Antibody variable domains designed against a ribbon-helix-helix protein

The starting design is an antibody Fv with no reliably modelled position on its target, a ribbon-helix-helix domain-containing protein from Alphaproteobacteria. All structures here, and all judgements of how a change affects binding, come from computation rather than measurement.

Target sequence: MTTPYHPPVKHSVRIDGHRTSISLEPVFWDLLRHAAARRGLAVNTLVASIDTERIGSETPPGLAGAIRIWLATHELAPRAQKGDGIASAALSKGGSDSP

Starting design: VH: EVQLVESGGGLVQPGGSLRLSCAASGFTFSKYEMNWVRQAPGKGLEWVGEIMDDLDFHTTHYAESVKGRFTISRDDSKNSLYLQMNSLKTEDTAVYYCAREPYGSNPSPNPEDAEQPWGQGTTVTVSS VL: DIVMTQTPLSLSVTPGQPASISCKSSQSLLYGDGDTYLNWVLQKPGQSPQRLIYEVSNRDSGVPDRFSGSGSGTDFTLKISRVEAEDVGVYYCMQLLTLPTFGQGTKLEIK

Here is the predicted structure of the unmutated complex.
């Protein structure tokens, strides 16, 4: 019925030997837990994978933003074929990165 | 009210074993990472180890000084945290505290979620 | 392991006077998320430890505003602007960037 508006809630996770605190709205925490459970992964393992991906991106967002983007892409509304199509499509566009 | 109560301390000889318990109440225990911290007589605080919540499959991590000798476990159905201590040494003599990590994985606006409650401690003495 | 070094190890302060405690880490406590993982913990006489300040400068609920934390990277400071009798105890800095480690503690006494 109503949109579950709520301020971000902070949780600790351990990523590759480092503790970090992540602030996400409860709806995104619920989606992240669900996504990890469906994949048989600990939440911190899934977050570590997302963190690695975001660091390697062209314009890395912060970790919380990366998690929201990942969830929107992989859990809420798949807009492309499953698999590696998004990465392949980006590479096939080719173009030089000149200002 | 959040409460943590340690028990199981006592006198034990070097090489012996002891199991400590921490009984939790007043919060959703399964959604919080838990820690053990110790304090030798007249000394400072030393982190012993941690056990993650149910979403991280109760993964454990230990201080180097206890790795291989101590095992942390939990029983979420009993709201209980455990520390199994084997191959005890005199330098393990300390007061042992359990502590809840703040910001559990429960998406609640409860202000108690930001707190870091500690128990009152239980004393372990390792001497011959 | 990250080594945390506190100075001084002991303070004796006249009530109403300021106090300052230094904490140095063996490596930066700033993580790639932009946060710095440094806390201050107080253990009053005969009591369990309790967190006082988290993430360098944020006071926990119920902590008086005469307590302030500052610093960055590897150098951190806890200040008490006007020491009161209830402030006696041992103050620890603590890093949570990696597996947690504590400083040696600074004992605060009233003169």
């Amino acid at each position: 019925m109503t949109t579950p508006y709520h301020p971000p809630v902070k949780h600790s996770v351990r990523i590759d030997g480092h503790r970090t605190s992540i602030s996400l709205e409860p709806v995104f925490w619920d989606l992240l837990r669900h996504a990890a459970a469906r994949r048989g992964l600990a939440v911190n393992t899934l977050v570590a994978s997302i963190d690695t991906e975001r660091i390697g991106s062209e314009t890395p967002p912060g970790l919380a933003g990366a998690i929201r983007i990942w969830l929107a892409t992989h859990e809420l509304a798949p807009r492309a074929q499953k698999g590696d199509g998004i990465a392949s499509a980006a590479l096939s566009k080719g173009g030089s990165d000149s200002p | 009210e959040v409460q943590l109560v340690e028990s199981g301390g006592g006198l034990v000889q070097p090489g012996g074993s002891l199991r400590l318990s921490c009984a939790a109440s007043g919060f959703t225990f399964s959604k919080y990472e838990m820690n053990w911290v110790r304090q030798a007589p007249g000394k400072g605080l030393e982190w012993v180890g941690e056990i993650m919540d149910d979403l991280d499959f109760h993964t454990t991590h230990y201080a180097e000084s206890v790795k291989g000798r101590f095992t942390i476990s939990r029983d979420d159905s009993k709201n209980s945290l455990y520390l199994q201590m084997n191959s005890l040494k005199t330098e393990d003599t300390a007061v042992y505290y359990c502590a809840r990590e703040p910001y559990g994985s429960n998406p609640s606006p409860n202000p108690e979620d930001a707190e870091q409650p500690w128990g009152q401690g239980t004393t372990v003495t390792v001497s011959s | 392991d990250i080594v945390m070094t506190q100075t001084p190890l002991s303070l004796s302060v006249t009530p109403g006077q300021p106090a300052s405690i230094s904490c140095k880490s063996s490596q930066s406590l700033l993580y790639g998320d932009g946060d710095t993982y440094l806390n201050w913990v107080l253990q009053k006489p005969g009591q369990s430890p309790q967190r006082l300040i988290y993430e360098v400068s944020n006071r926990d609920s119920g902590v008086p505003d005469r307590f302030s934390g500052s610093g960055s990277g590897t150098d951190f400071t806890l200040k008490i602007s006007r020491v009161e009798a209830e402030d006696v105890g041992v103050y620890y800095c603590m890093q949570l960037l990696t597996l947690p480690t504590f400083g040696q503690g600074t004992k605060l006494e009233i003169k």

Residues are numbered sequentially along each chain, without an antibody numbering scheme. Each design is made from the running best, initially the starting design, and compared with it.

1. With heavy-chain E101D and S105G, predicted binding is about the same. Both changes trim CDR-H3, shortening an acidic side chain and removing that of a serine. The Fv has no dependable placement before or after, and neither change is kept.

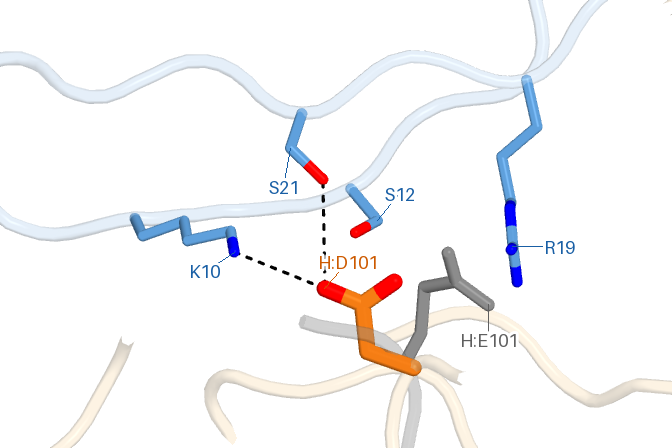
Heavy-chain E101D, with the old binder overlaid on the new pose, the old side chain gray, the new one orange and target Lys10, Ser12, Arg19 and Ser21 blue. Only one of the repeated predictions is pictured each time, with dashes for its possible hydrogen bonds; the text follows the consensus of the predictions, so the two can differ.

2. Heavy-chain E50Q, M52D and E101D give a poorer predicted binder and are discarded. CDR-H2 loses one acid and gains another in place of a hydrophobic methionine, while the CDR-H3 acid is shortened. Placement remains uncertain, so contacts cannot explain the decline.

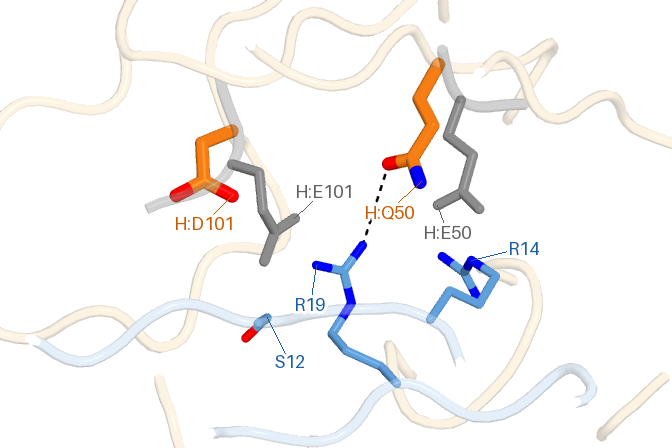
Heavy-chain E50Q and E101D, with target Ser12, Arg14 and Arg19.

3. Heavy-chain S105F alone is expected to hurt. It replaces a small polar side chain in CDR-H3 with an aromatic ring, for which the unsettled complex identifies no partner. Serine stays.

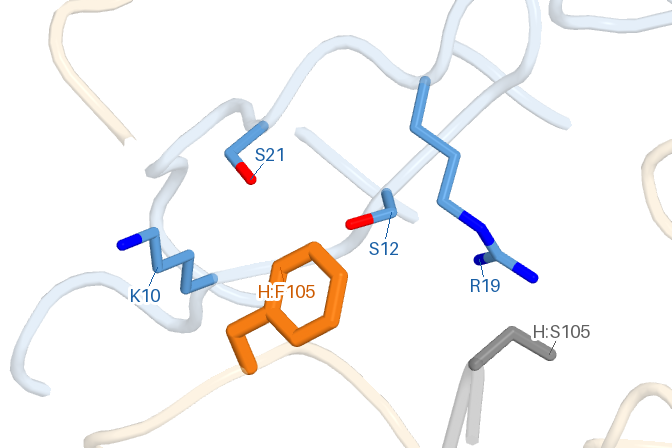
Heavy-chain S105F in overlay, with target Lys10, Ser12, Arg19 and Ser21.

4. The design combining heavy-chain E50Y and N106L with light-chain Y31W is less likely to bind, by the model. The changes add hydrophobic surface to CDR-H2, CDR-H3 and CDR-L1 without establishing a defined binding mode, and none is retained.

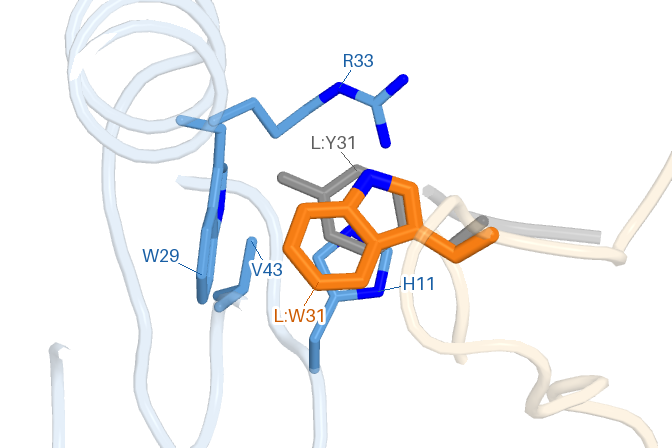
Light-chain Y31W in overlay, with target His11, Trp29, Arg33 and Val43.

5. Heavy-chain L55D yields a poorer predicted binder and is dropped. A hydrophobic CDR-H2 side chain becomes a charged one, but neither version is positioned securely enough to show why this is unfavourable.

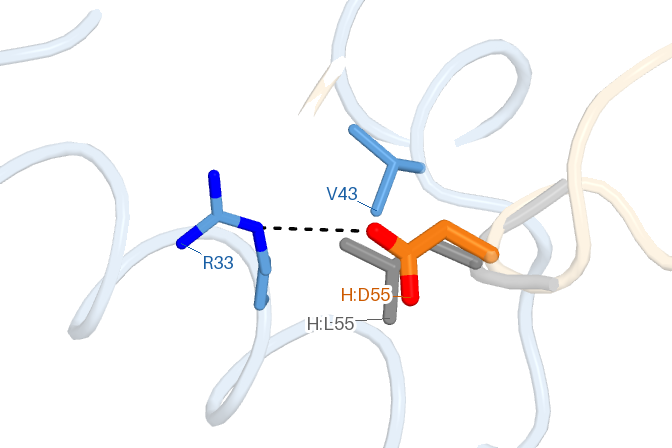
Heavy-chain L55D, with target Arg33 and Val43.

6. Heavy-chain Y103L and N106P with light-chain L96I leave predicted binding essentially unchanged. CDR-H3 loses an aromatic ring and gains a backbone-restricting proline, while the CDR-L3 side chain alters only its branching. The orientation is still unresolved, and the starting design remains the running best.

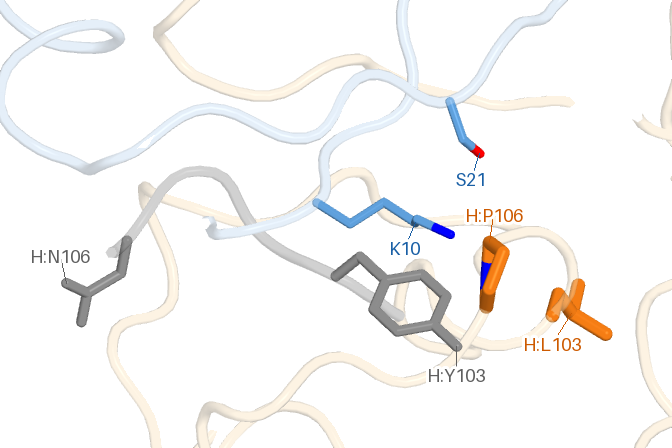
Heavy-chain Y103L and N106P in overlay, with target Lys10 and Ser21.

7. Light-chain Y37F makes the design far more likely to bind, by the model. The Fv now adopts a defined position, with this CDR-L1 phenylalanine lying against the target's strand residues Ser12, Arg19, Thr20 and Ser21. Only a hydroxyl has been removed, which suggests that the site suits a ring but disfavours the added polarity or bulk at its tip. This design becomes the running best.

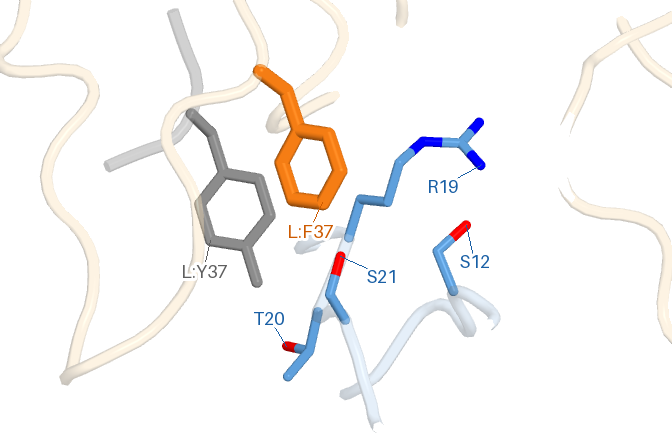
Light-chain Y37F, with target Ser12, Arg19, Thr20 and Ser21.

8. With heavy-chain Y103Q and light-chain Y31T, the modelled interface deteriorates. Light-chain Tyr31 rests against target His18, whereas threonine only grazes target Arg19. Heavy-chain position 103 stays in marginal contact around target Lys10 and His11. Lost ring packing against the histidine is a plausible cause, although the changes are not separated. Both tyrosines are kept.

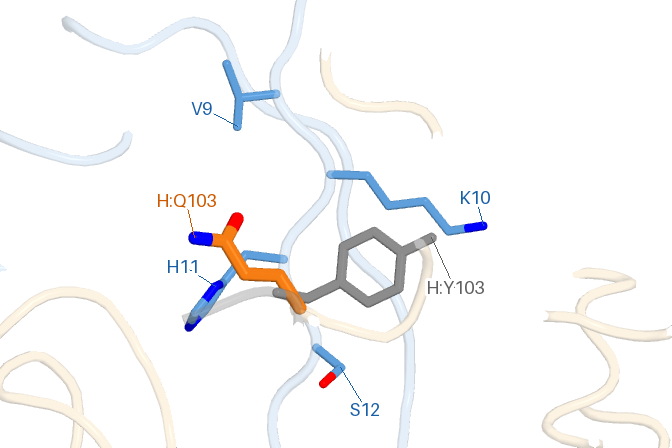
Heavy-chain Y103Q, with target Val9, Lys10, His11 and Ser12.

9. Heavy-chain E33Q is expected to make little difference. In CDR-H1, the glutamate's salt bridge to target Arg19 gives way to hydrogen bonds with that arginine and with the side chain and backbone of target Ser12. Heavy-chain Leu55 also gains packing against target His11 and Trp29. These contacts may offset the lost charge pair. The running best retains glutamate.

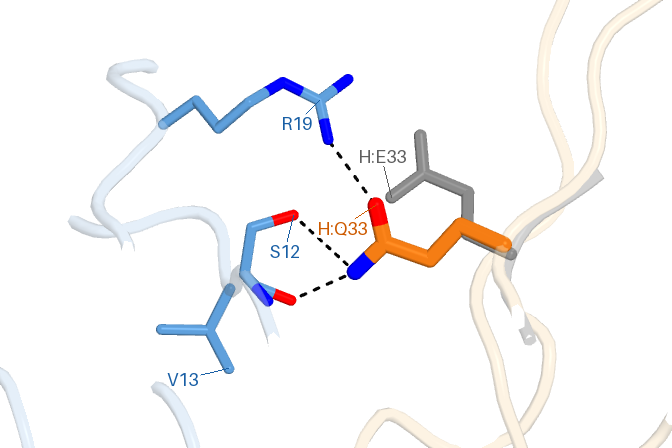
Heavy-chain E33Q in overlay, with target Ser12, Val13 and Arg19.

10. Heavy-chain L55F and E112D with light-chain F37Y produce a far poorer predicted binder. The defined binding mode disappears, including the light-chain ring's packing on the target strands and the contacts of heavy-chain Leu55 with target Arg33 and Val43. Heavy-chain Glu112 has no persistent contact to lose. Design 7 makes the restored hydroxyl the likeliest cause, though the other changes may contribute. All are discarded.

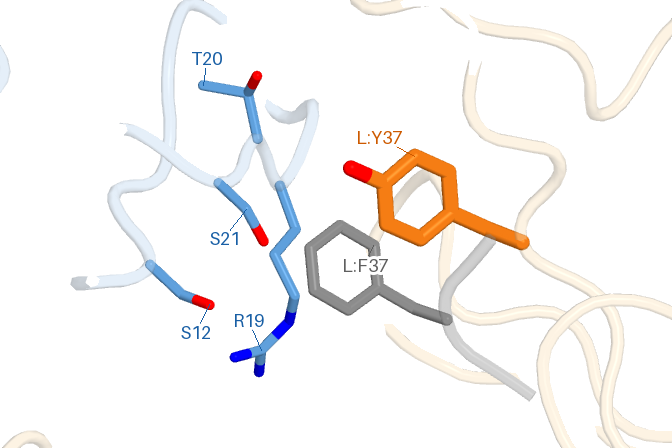
Light-chain F37Y, with target Ser12, Arg19, Thr20 and Ser21.

11. With heavy-chain D56N and E101Y, the modelled interface improves. In CDR-H2, asparagine preserves the aspartate's hydrogen bonds to the backbone of the helical target residues Val43 and Asn44, adding a bond to the Asn44 side chain and packing against target Ala42. Heavy-chain Tyr101 only brushes target Arg14 and Arg19, much as glutamate brushes Arg19. Elsewhere, target Arg14 gains a salt bridge with heavy-chain Glu33 and packing from heavy-chain Met52 but loses its bond to the light-chain Thr98 backbone, and heavy-chain Glu50 loses its salt bridge to target Arg19. The benefit may come from the amide's contacts, this rearrangement or both. Both changes are carried forward.

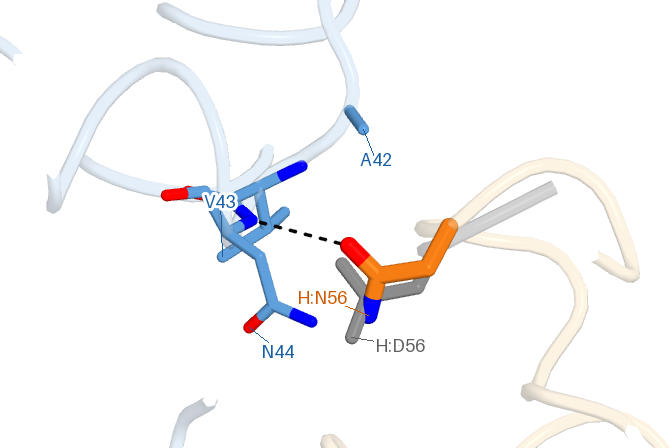
Heavy-chain D56N, with target Ala42, Val43 and Asn44.

12. Heavy-chain L55N, S105F and P107T give a better predicted binder. Heavy-chain position 105 exchanges a backbone hydrogen bond to target Arg33 for ring packing against target His11, Trp29 and Val43. Heavy-chain Asn55 preserves the leucine's contacts, including the main-chain bond with target Val43, while position 107 gives up a faint contact with target Arg33. Covering an aromatic and hydrophobic patch plausibly supplies the gain, although the changes are not isolated. S105F alone is unfavourable in design 3, so any benefit may require an already positioned Fv or the accompanying changes. All three enter the running best.

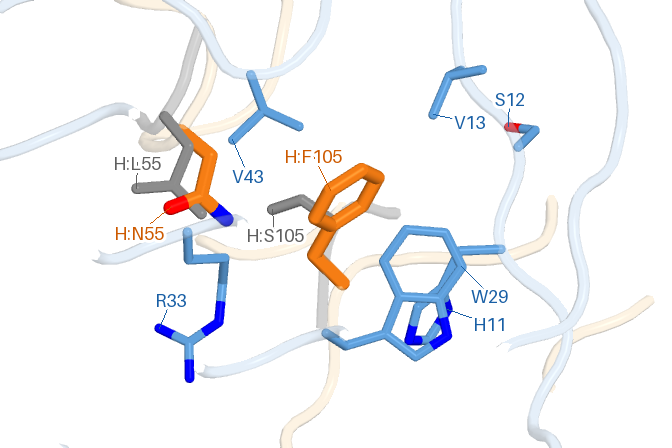
Heavy-chain L55N and S105F, with target His11, Trp29, Arg33 and Val43.

13. Heavy-chain N55F, N56D and F57K are expected to hurt greatly. Heavy-chain Phe55 additionally reaches target Trp29, but the neighbouring aspartate lacks the asparagine's bonds to the target's Val43 backbone and Asn44 side chain. Lysine covers target Leu41 and Ala42 while missing Gly40, which the ring also meets. The Fv shifts, parting heavy-chain Glu33 from target Arg14 and loosening heavy-chain Tyr103 from target Lys10 and His11. This CDR-H2 segment may therefore help position the other loops. The changes are rejected.

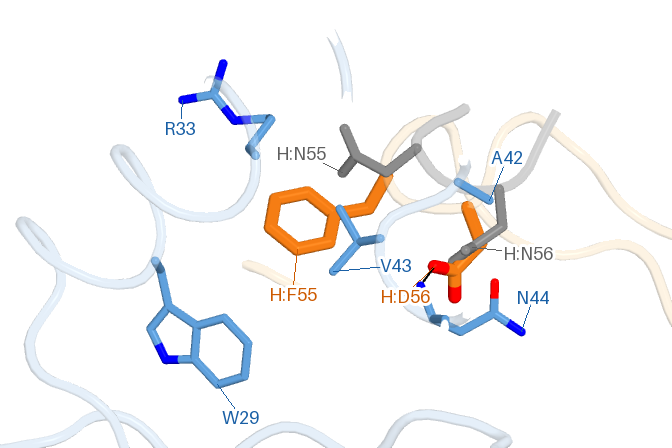
Heavy-chain N55F and N56D, with target Trp29, Arg33, Ala42, Val43 and Asn44.

14. With heavy-chain Y103N and light-chain F37Y and T98A, the modelled interface deteriorates sharply. In the running best, heavy-chain Tyr103 lies along target Lys10, His11 and Ser12, whereas asparagine makes no lasting contact. Light-chain Ala98 loses the threonine's packing against target His18, and target Arg14 loses its contacts with heavy-chain Glu33 and Met52. Light-chain Tyr37 does fit here, hydrogen-bonding to target Thr20 and Ser21, so its hydroxyl is not simply excluded. The new bonds apparently fail to compensate for the lost contacts, and the running best stands.

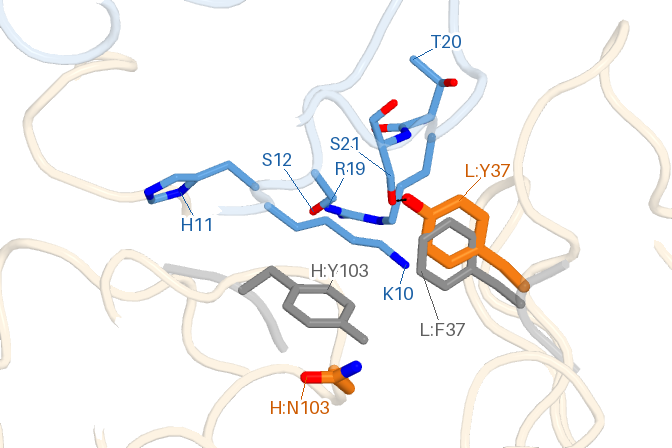
Light-chain F37Y and heavy-chain Y103N, with target Lys10 to Ser12 and Arg19 to Ser21.

15. Heavy-chain F57V makes the design less likely to bind, by the model. Phenylalanine spans the target loop residues Gly40, Leu41 and Ala42, whereas valine reaches only Ala42, and heavy-chain Tyr103 also loses its packing against target Ser12. Hydrophobicity alone seems insufficient without the breadth of the ring, which is retained.

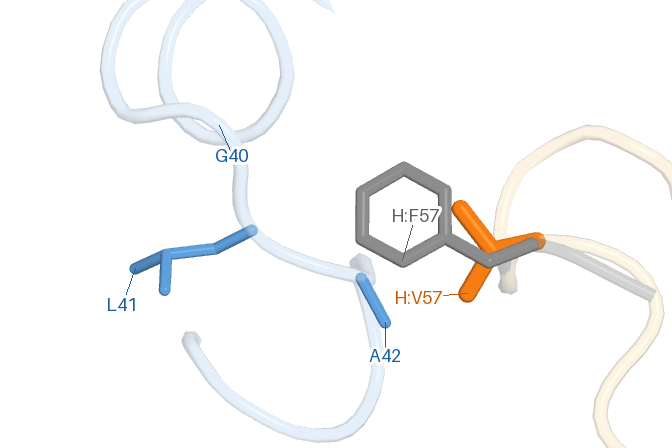
Heavy-chain F57V, with target Gly40, Leu41 and Ala42.

16. Heavy-chain N56D, Y101E and F105S, all returns to starting residues, give a much poorer predicted binder. Heavy-chain positions 56 and 101 keep their contacts, the latter by now packed against target Arg19. Serine, however, leaves the target's His11, Trp29 and Val43 patch and merely skims Lys10. The Fv moves, and heavy-chain Glu33 and Met52 again release target Arg14. The missing phenylalanine is the clearest local loss, but the added negative charges may also matter. None of the reversions is adopted.

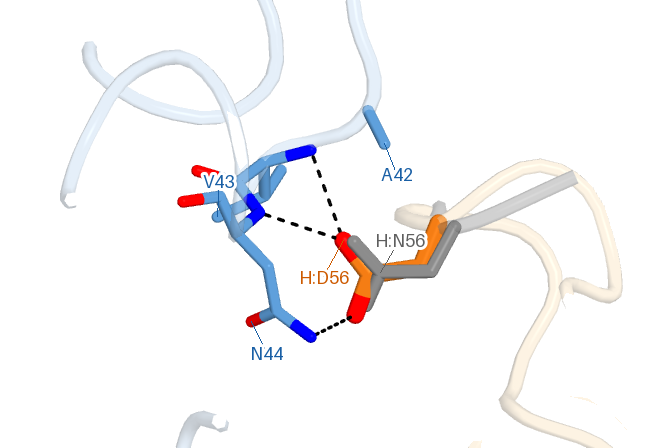
Heavy-chain N56D, with target Ala42, Val43 and Asn44.

17. Heavy-chain N56L and P102Y are expected to hurt severely. Leucine contacts target Val13 and Val43, but its side chain cannot reproduce the amide's hydrogen bonds to target Val43 and Asn44. Heavy-chain Tyr102 finds no stable partner, where proline lightly touches target Ser12. The Fv is displaced, gaining some polar contacts while losing others, including the salt bridge from heavy-chain Glu33 to target Arg14. Both the lost hydrogen bonds and a less constrained CDR-H3 may contribute, and neither change is kept.

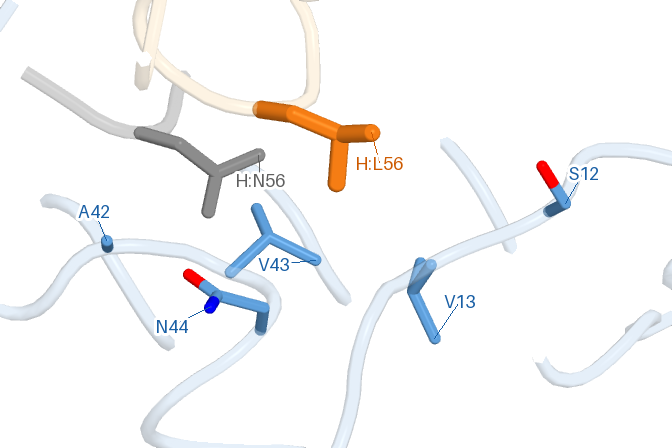
Heavy-chain N56L, with target Val13, Ala42, Val43 and Asn44.

The best overall is design 12, which carries light-chain Y37F and heavy-chain L55N, D56N, E101Y, S105F and P107T. It is a far better predicted binder than the starting design, and its interface is modelled with confidence.

Final design: VH: EVQLVESGGGLVQPGGSLRLSCAASGFTFSKYEMNWVRQAPGKGLEWVGEIMDDNNFHTTHYAESVKGRFTISRDDSKNSLYLQMNSLKTEDTAVYYCARYPYGFNTSPNPEDAEQPWGQGTTVTVSS VL: DIVMTQTPLSLSVTPGQPASISCKSSQSLLYGDGDTFLNWVLQKPGQSPQRLIYEVSNRDSGVPDRFSGSGSGTDFTLKISRVEAEDVGVYYCMQLLTLPTFGQGTKLEIK

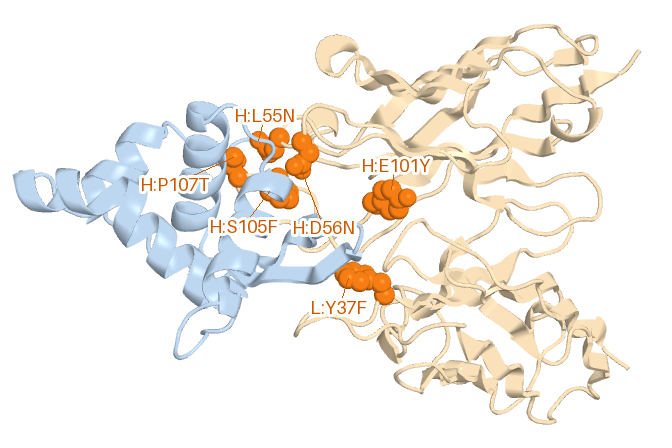
The final complex, with the target pale blue, the binder pale orange and side chains that differ from the start as orange spheres.

Against the target's strands, the predictions favour aromatic packing bordered by acidic side chains. The clearest preference is for phenylalanine over tyrosine at light-chain position 37, against target Arg19 and Thr20. Heavy-chain Tyr103 along target Lys10 to Ser12, heavy-chain Tyr101 on target Arg19, and light-chain Tyr31 and Thr98 on target His18 also appear useful, though the evidence comes from combined changes. Heavy-chain Glu33 pairs with target Arg14 and Arg19, heavy-chain Glu50 with target Arg14, and light-chain Asp35 and Glu55 with target Lys10. Not every charge need be essential, since glutamine is tolerated at heavy-chain position 33 in design 9.

Around the target's helices and adjoining loop, the predictions favour a broad ring at heavy-chain position 57, over target Gly40 to Ala42. In combination with other changes, they also favour asparagine at heavy-chain position 56, hydrogen-bonded to target Val43 and Asn44, and phenylalanine at heavy-chain position 105, against target His11, Trp29 and Val43. Heavy-chain position 55 makes its backbone bond with either leucine or asparagine. The predictions argue against restoring the hydroxyl at light-chain position 37, shrinking the contacting rings, introducing charge at heavy-chain positions 55 to 57, or trading the amide at heavy-chain position 56 for a hydrophobic side chain.